The target was a type II toxin-antitoxin system RelE family toxin from Mycobacteriales.

Target sequence, possibly a single domain: MGLAPDDPRYKIEYERSALAELKRVEPVSQRKAIADAIRDLRFEPRPDGCTKLSGRSGYRIRIGGYRVIYLIDDQADVVTVTMVGNRGAIYKRRN

Starting nanobody, numbered sequentially along the chain: DVQLQASGGGSVQAGGSLRLSCVASQNIDIFDFMGWYRQVPGSQRERVALITNAGTYYAGSVEGRFTISRDNAKNSIYLQMNNLKPEDSAVYYCRARGSDDYWGQGTQVTVSS

Folding the sequences together gives this model.
Amino acid sequence: MGLAPDDPRYKIEYERSALAELKRVEPVSQRKAIADAIRDLRFEPRPDGCTKLSGRSGYRIRIGGYRVIYLIDDQADVVTVTMVGNRGAIYKRRN
Amino acid sequence: DVQLQASGGGSVQAGGSLRLSCVASQNIDIFDFMGWYRQVPGSQRERVALITNAGTYYAGSVEGRFTISRDNAKNSIYLQMNNLKPEDSAVYYCRARGSDDYWGQGTQVTVSS
Repeated sequence: MGLAPDDPRYKIEYERSALAELKRVEPVSQRKAIADAIRDLRFEPRPDGCTKLSGRSGYRIRIGGYRVIYLIDDQADVVTVTMVGNRGAIYKRRN
Repeated sequence: DVQLQASGGGSVQAGGSLRLSCVASQNIDIFDFMGWYRQVPGSQRERVALITNAGTYYAGSVEGRFTISRDNAKNSIYLQMNNLKPEDSAVYYCRARGSDDYWGQGTQVTVSS
């Protein structure tokens, strides 16, 4: 076997608030779906359906009625999840 | 200890199809992901297709032509390869990542023009 593949390339990190937001999602099946989608950003941080945010840094993906906001650092190979919430919760954080 | 057995490789004319199979010796629902990688002599092993609980992910060069699928009851994943091209010729390896990283022995795919 030659050189090991660089796959997954990215590590997933959470801001403390985003992790808390994820843990509060109900039901468990919804929380798991969101967590699984976040974990898959390791393989492709700009999946089909992601949106680059305007007016601020970062990206958004949707899972059902929930949105995940995250940052991509291609030099450090890190994705940082900054927010997890439904549309109402996300609007609160915009000022 | 997990063993992965890949099969379905062979020789085919350009434009043809092959279906690769990978059978695990244990339940595959425990793996973080499984997938197919390929290698030509002198190059690094590269991703072809991955499957997780949330989705499937393909190399750009095979998207639209290859389809990964999973059958948990048979502890297997598959790679349907359509519209094969000479540049798809390689050894194809099955991979499963859980607590450890497991690789199959590989199966040769040769596409002639």

All structures and outcomes here are a prediction model's view of the interface, and none was measured in a laboratory.

## Mutant 1: A54L

A54L was predicted to impair binding severely relative to the starting design, the initial template. A54, in the binder's CDR2, had packed against the helical target residue D36, whereas the mutant could not be placed reliably. Leucine may have been too bulky so close to the helix.

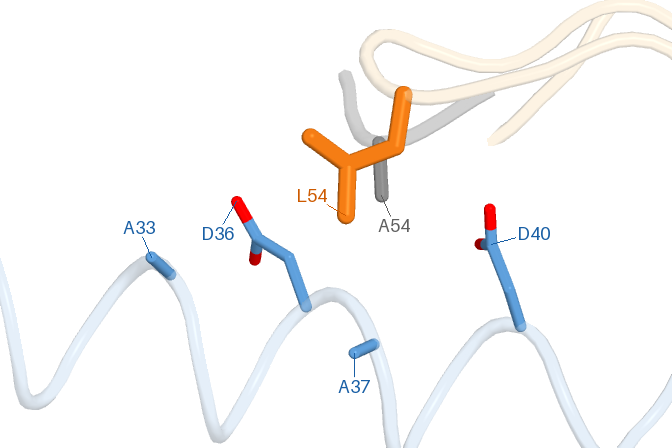
A54L near target A33, D36, A37 and D40, with the old side chain gray, the new one orange and target residues blue. Throughout, dashed lines are the polar contacts of just the one model drawn; a bond that most other predictions lack is treated as absent in the text.

## Mutant 2: I30L/G55R

I30L/G55R came out far behind in the prediction. I30 in CDR1 had made no consistent contact, and G55 in CDR2 had only grazed target D40. Arginine might have complemented that acid, but no dependable binding mode emerged. Either edit could have disturbed its loop.

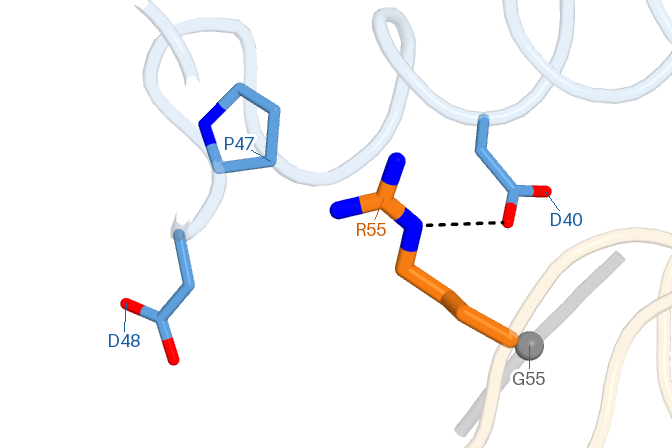
G55R near target D40, P47 and D48.

## Mutant 3: D32E/R97I

With D32E/R97I, the modelled interface deteriorated sharply. D32 in CDR1 had formed salt bridges with target R39 and R42, while R97 in CDR3 had brushed target D7 and P8. The mutant's placement was uncertain. Glutamate kept the charge but may have overreached the arginines, although removing a positive charge near D7 could also have mattered.

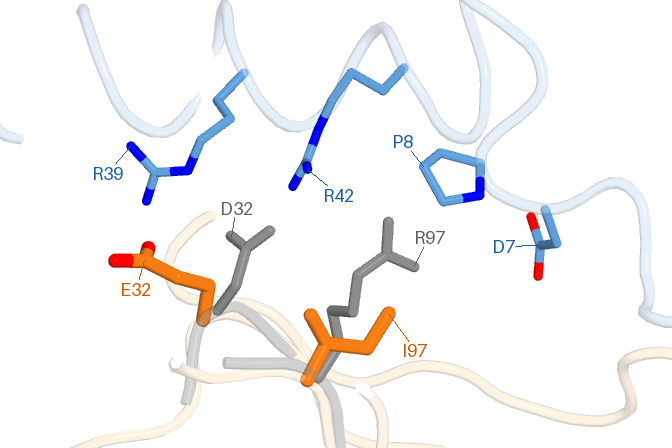
D32E/R97I, overlaid on the template's pose, with target D7, P8, R39 and R42.

## Mutant 4: T52F/N53Y

T52F/N53Y, both in CDR2, was predicted to bind much more weakly. T52 had hydrogen-bonded to target D40 and packed against D40 and F43; phenylalanine kept only the F43 contact. N53 had skimmed target K32 and D36, whereas tyrosine packed against D36 and R39 and made a backbone hydrogen bond to D40.

The binder shifted. Its F33 left target P8 for D6, and its Y37 lost the P5 contact and moved its hydrogen bond from D7 to D6. The added bulk apparently cost more in overall fit than it gained locally.

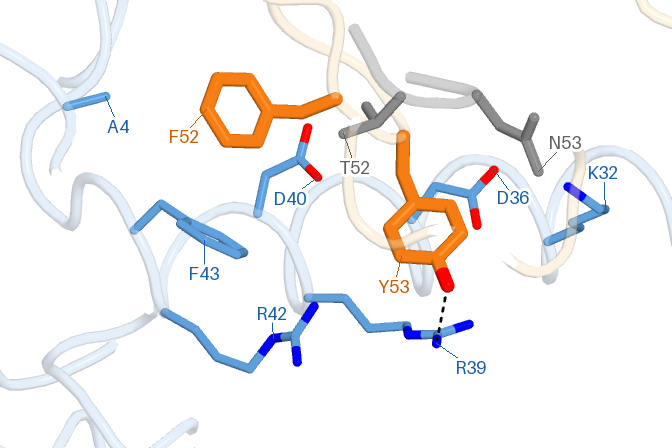
T52F/N53Y with target A4, K32, D36, R39, D40, R42 and F43.

## Mutant 5: G98D/D100S

G98D/D100S was predicted to improve binding and became the template. Neither CDR3 position touched the target consistently before or after, so contacts did not explain the gain. Replacing a flexible glycine and relocating a negative charge may have favored a suitable loop conformation.

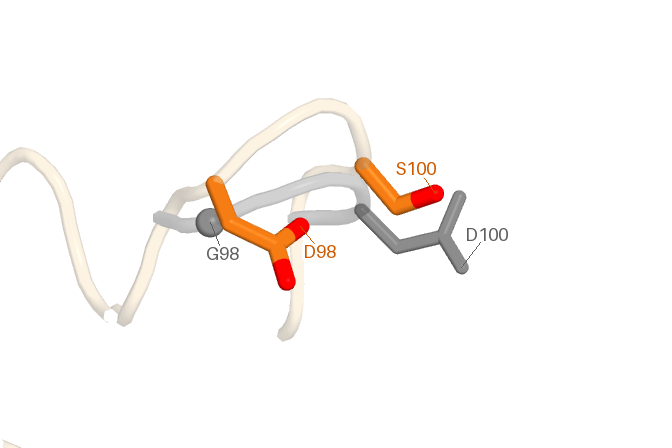
G98D/D100S, with no target residue close enough to be drawn.

## Mutant 6: F33M/T52K

F33M/T52K was predicted to destabilize the complex greatly against the new template. F33 in CDR1 had rested against target P8 and F43, next to the contacts of T52 with target D40 and F43. No credible arrangement was found for the mutant. Two long, flexible side chains probably fitted less well than the flat ring and short hydroxyl-bearing residue they replaced.

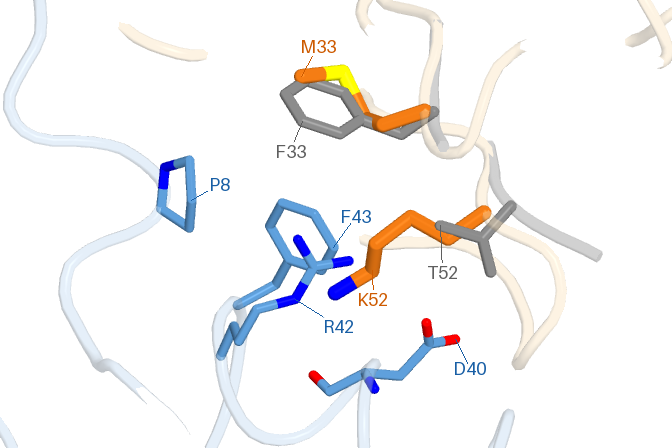
F33M/T52K, overlaid on the template's pose, with target P8, D40, R42 and F43.

## Mutant 7: L50R

For L50R, predicted binding fell steeply. L50 in CDR2 had packed against target F43, and with arginine the model could not settle on a complex. A long, charged side chain was probably hard to accommodate at this nonpolar contact.

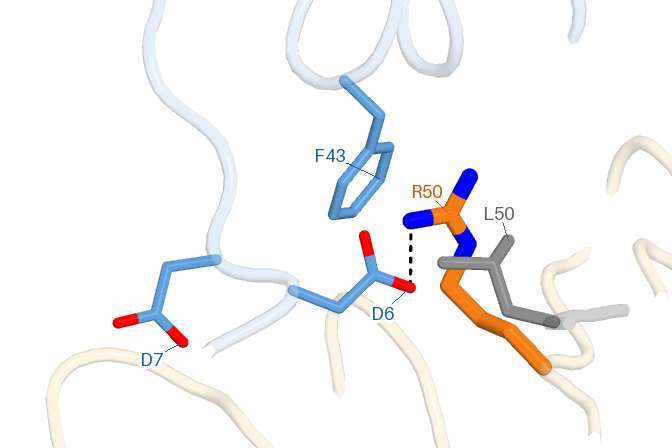
L50R near target D6, D7 and F43.

## Mutant 8: T52Y/R97H

T52Y/R97H finished far behind the template in the prediction. The contacts of T52 with target D40 and F43, and the marginal ones of R97 with D7 and P8, gave way to an unresolved binding mode. Tyrosine retained a hydroxyl but probably held it too far out for D40. The effect of histidine could not be separated.

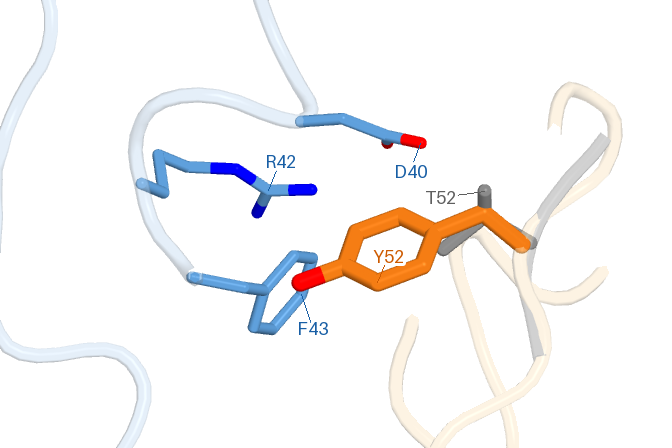
T52Y, overlaid on the template's pose, with target D40, R42 and F43.

## Mutant 9: T52D/Y57I

T52D/Y57I was predicted to impair binding heavily. Both CDR2 residues had hydrogen-bonded to target D40, and Y57 had also packed against D40 and E44. The mutant had no reliable placement. Both hydroxyl donors were gone, and the new aspartate would be expected to repel D40.

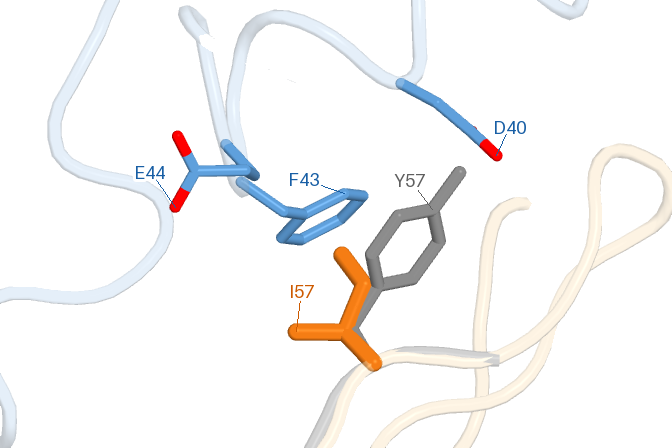
Y57I, overlaid on the template's pose, with target D40, F43 and E44.

## Mutant 10: F33I

The modelled interface deteriorated greatly with F33I. The ring's packing against target P8 and F43 was replaced by no well-defined interface. Since isoleucine is also hydrophobic, the position appeared to need the breadth of an aromatic ring, consistent with the earlier F33M/T52K result.

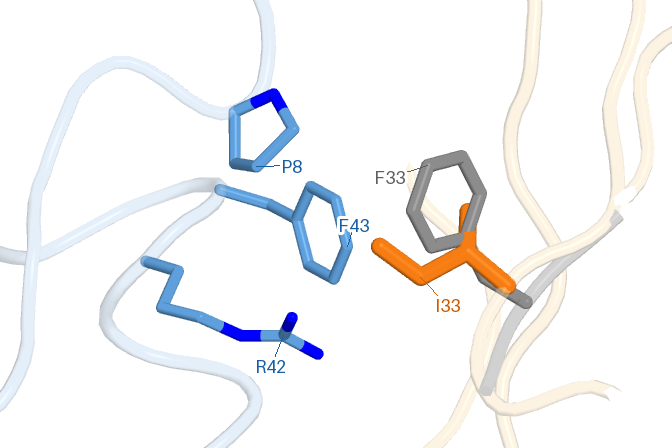
F33I, overlaid on the template's pose, with target P8, R42 and F43.

## Mutant 11: Y57D

Y57D was predicted to bind far more weakly. Tyrosine had supplied a hydrogen bond to target D40 and a ring against D40 and E44; with aspartate, the binder's position was uncertain. Like isoleucine, aspartate lacked both features, and it also brought a negative charge to an acidic patch.

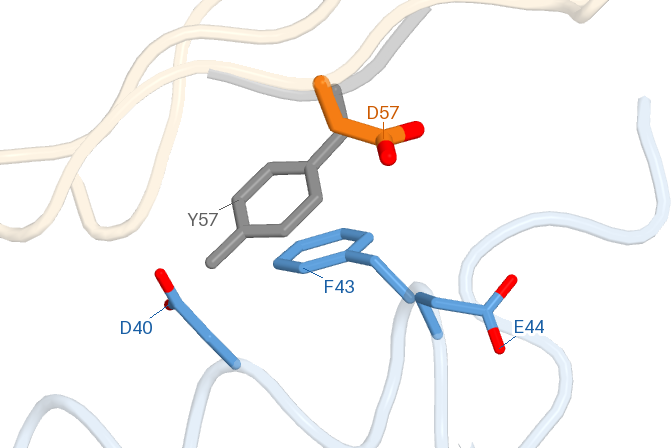
Y57D, overlaid on the template's pose, with target D40, F43 and E44.

## Mutant 12: L50A/R95H

L50A/R95H was predicted to destabilize the complex severely. L50 had contacted target F43, and R95 in CDR3 had hydrogen-bonded to the backbone of target D7. The mutant yielded no trustworthy complex. Alanine may have left a gap, histidine may have fallen short of the backbone, or both.

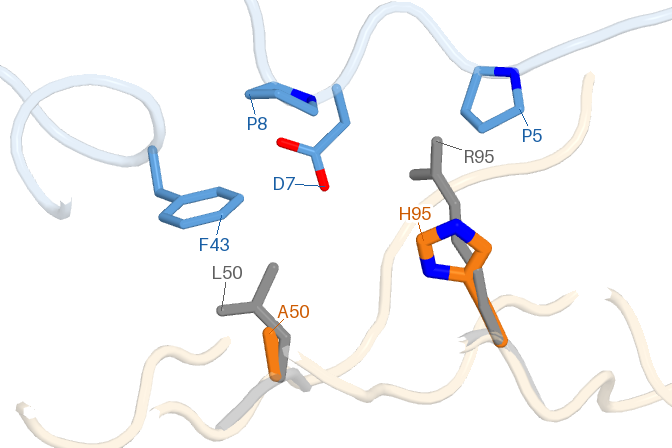
L50A/R95H, overlaid on the template's pose, with target P5, D7, P8 and F43.

## Mutant 13: L50R/N53R

L50R/N53R came out far behind in the prediction. The packing of L50 on target F43 and the faint contacts of N53 with K32 and D36 gave way to an undetermined placement. L50R alone had already caused a large loss, so this showed only that N53R did not rescue it.

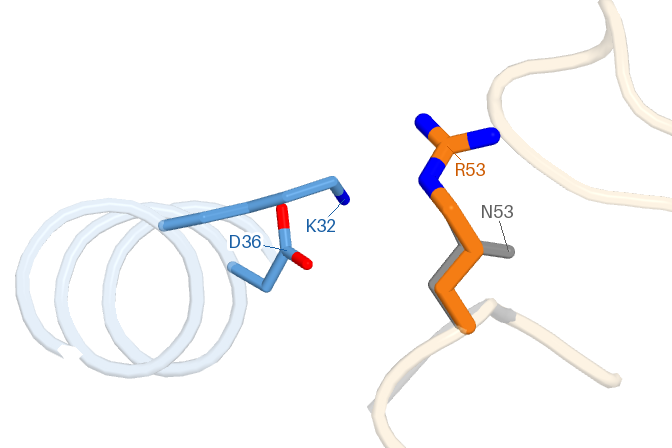
N53R, overlaid on the template's pose, with target K32 and D36.

## Mutant 14: G55P

G55P was predicted to weaken binding drastically. Glycine had made only a glancing contact with target D40, yet the proline mutant could not be positioned with confidence. CDR2 may need a backbone conformation available to glycine, which would also fit the I30L/G55R result.

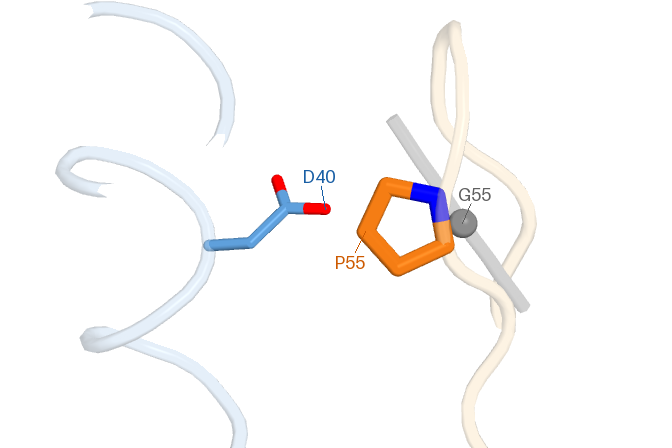
G55P, overlaid on the template's pose, with target D40.

## Mutant 15: L50M

With L50M, the modelled interface deteriorated markedly. Methionine still packed against target F43, but binder F33 lost target P8, and binder Y37 lost its packing and hydrogen bond with D7. Binder R95 and R97 gained salt bridges to D7, while binder D101 came close to its like charge. The longer side chain seemed to disturb the fit against the target loop, and the new salt bridges did not compensate.

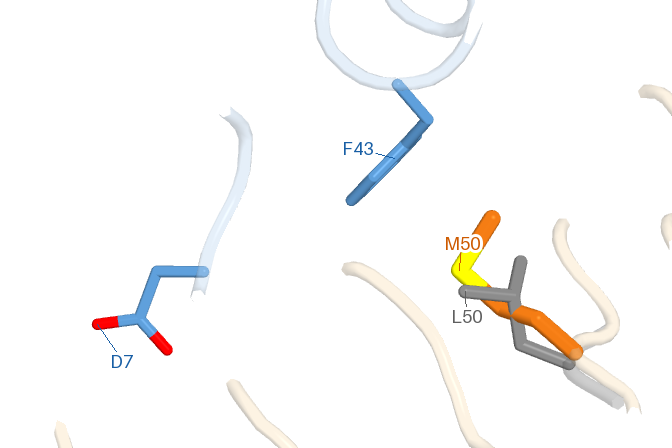
L50M with target D7 and F43.

## Mutant 16: D32Q

D32Q was predicted to impair binding severely. Aspartate had paired with target R39 and R42, and neutral glutamine left no dependable binding mode. Together with D32E/R97I, this suggested that the arginines favor a side chain that is both acidic and short.

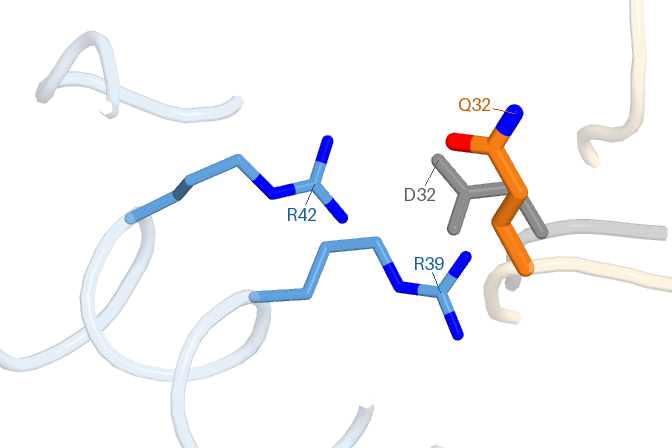
D32Q near target R39 and R42.

## Mutant 17: N53L

N53L was predicted to bind much more weakly. Asparagine had lightly touched target K32 and D36, and leucine just as lightly touched K32 and R39, so contacts explained little. A small polar residue may suit these charged surroundings, or help shape CDR2.

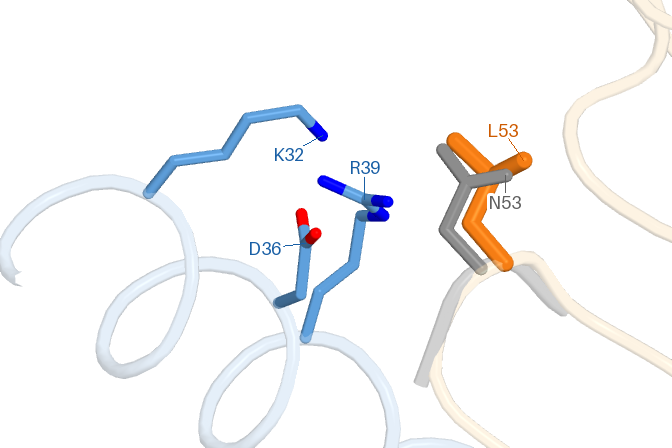
N53L with target K32, D36 and R39.

## Mutant 18: L50V

L50V was predicted to stabilize the complex and became the template. Valine kept the packing against target F43, and binder framework residue R45 gained a contact with target P5. A compact, branched side chain may have let the surfaces settle together, whereas methionine and arginine were probably too long and alanine possibly too small.

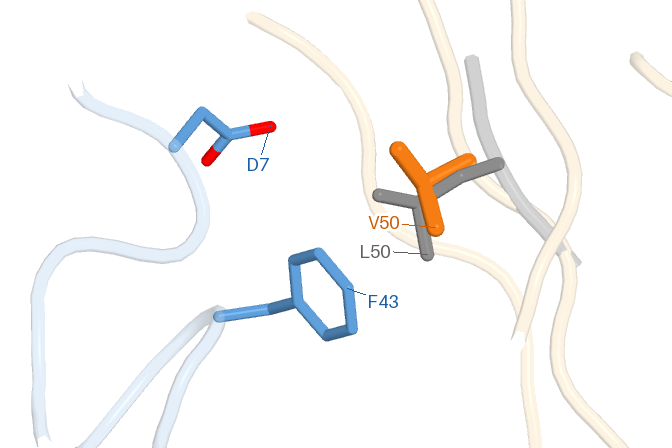
L50V with target D7 and F43.

## Final design

The best design carried L50V/G98D/D100S. It had a confidently modelled interface and was predicted to bind far more tightly than the starting nanobody.

Final sequence: DVQLQASGGGSVQAGGSLRLSCVASQNIDIFDFMGWYRQVPGSQRERVAVITNAGTYYAGSVEGRFTISRDNAKNSIYLQMNNLKPEDSAVYYCRARDSSDYWGQGTQVTVSS

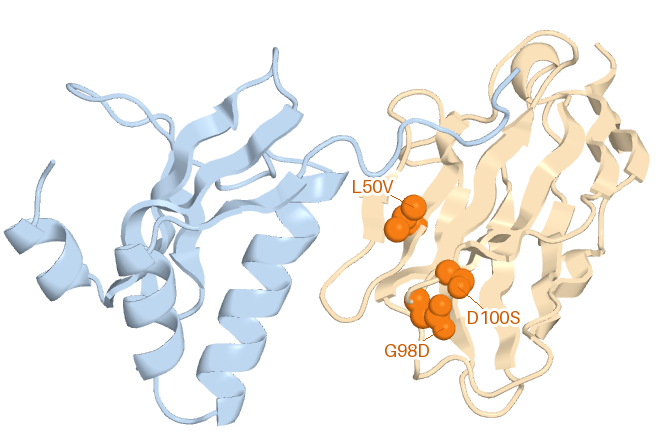
The final complex, with the target pale blue, the binder pale orange and side chains that differ from the start as orange spheres.

## What the predictions favor

On the target helix, the predictions favored a short acid at binder position 32, facing R39 and R42, and a small residue at 54, against D36. Target D40 was served by the hydroxyls of binder T52 and Y57, although T52 was never edited alone. Around target F43, they favored an aromatic ring at binder 33, which also reached P8, and a compact hydrophobic residue at 50, with valine the best tried.

The target's N-terminal loop was held largely by the binder framework. Y37, R45 and W103 packed against target P5, while Y37 and R47 engaged target D7 by a hydrogen bond and a salt bridge. These residues were not varied. Binder R95 added a hydrogen bond to the D7 backbone.

The predictions argued against added bulk at binder positions 50 and 52 to 54, acids facing target D40, and loss of the charge at 32 or the rings at 33 and 57. They also favored keeping binder N53 and G55, whose slight contacts did not make them safe to replace.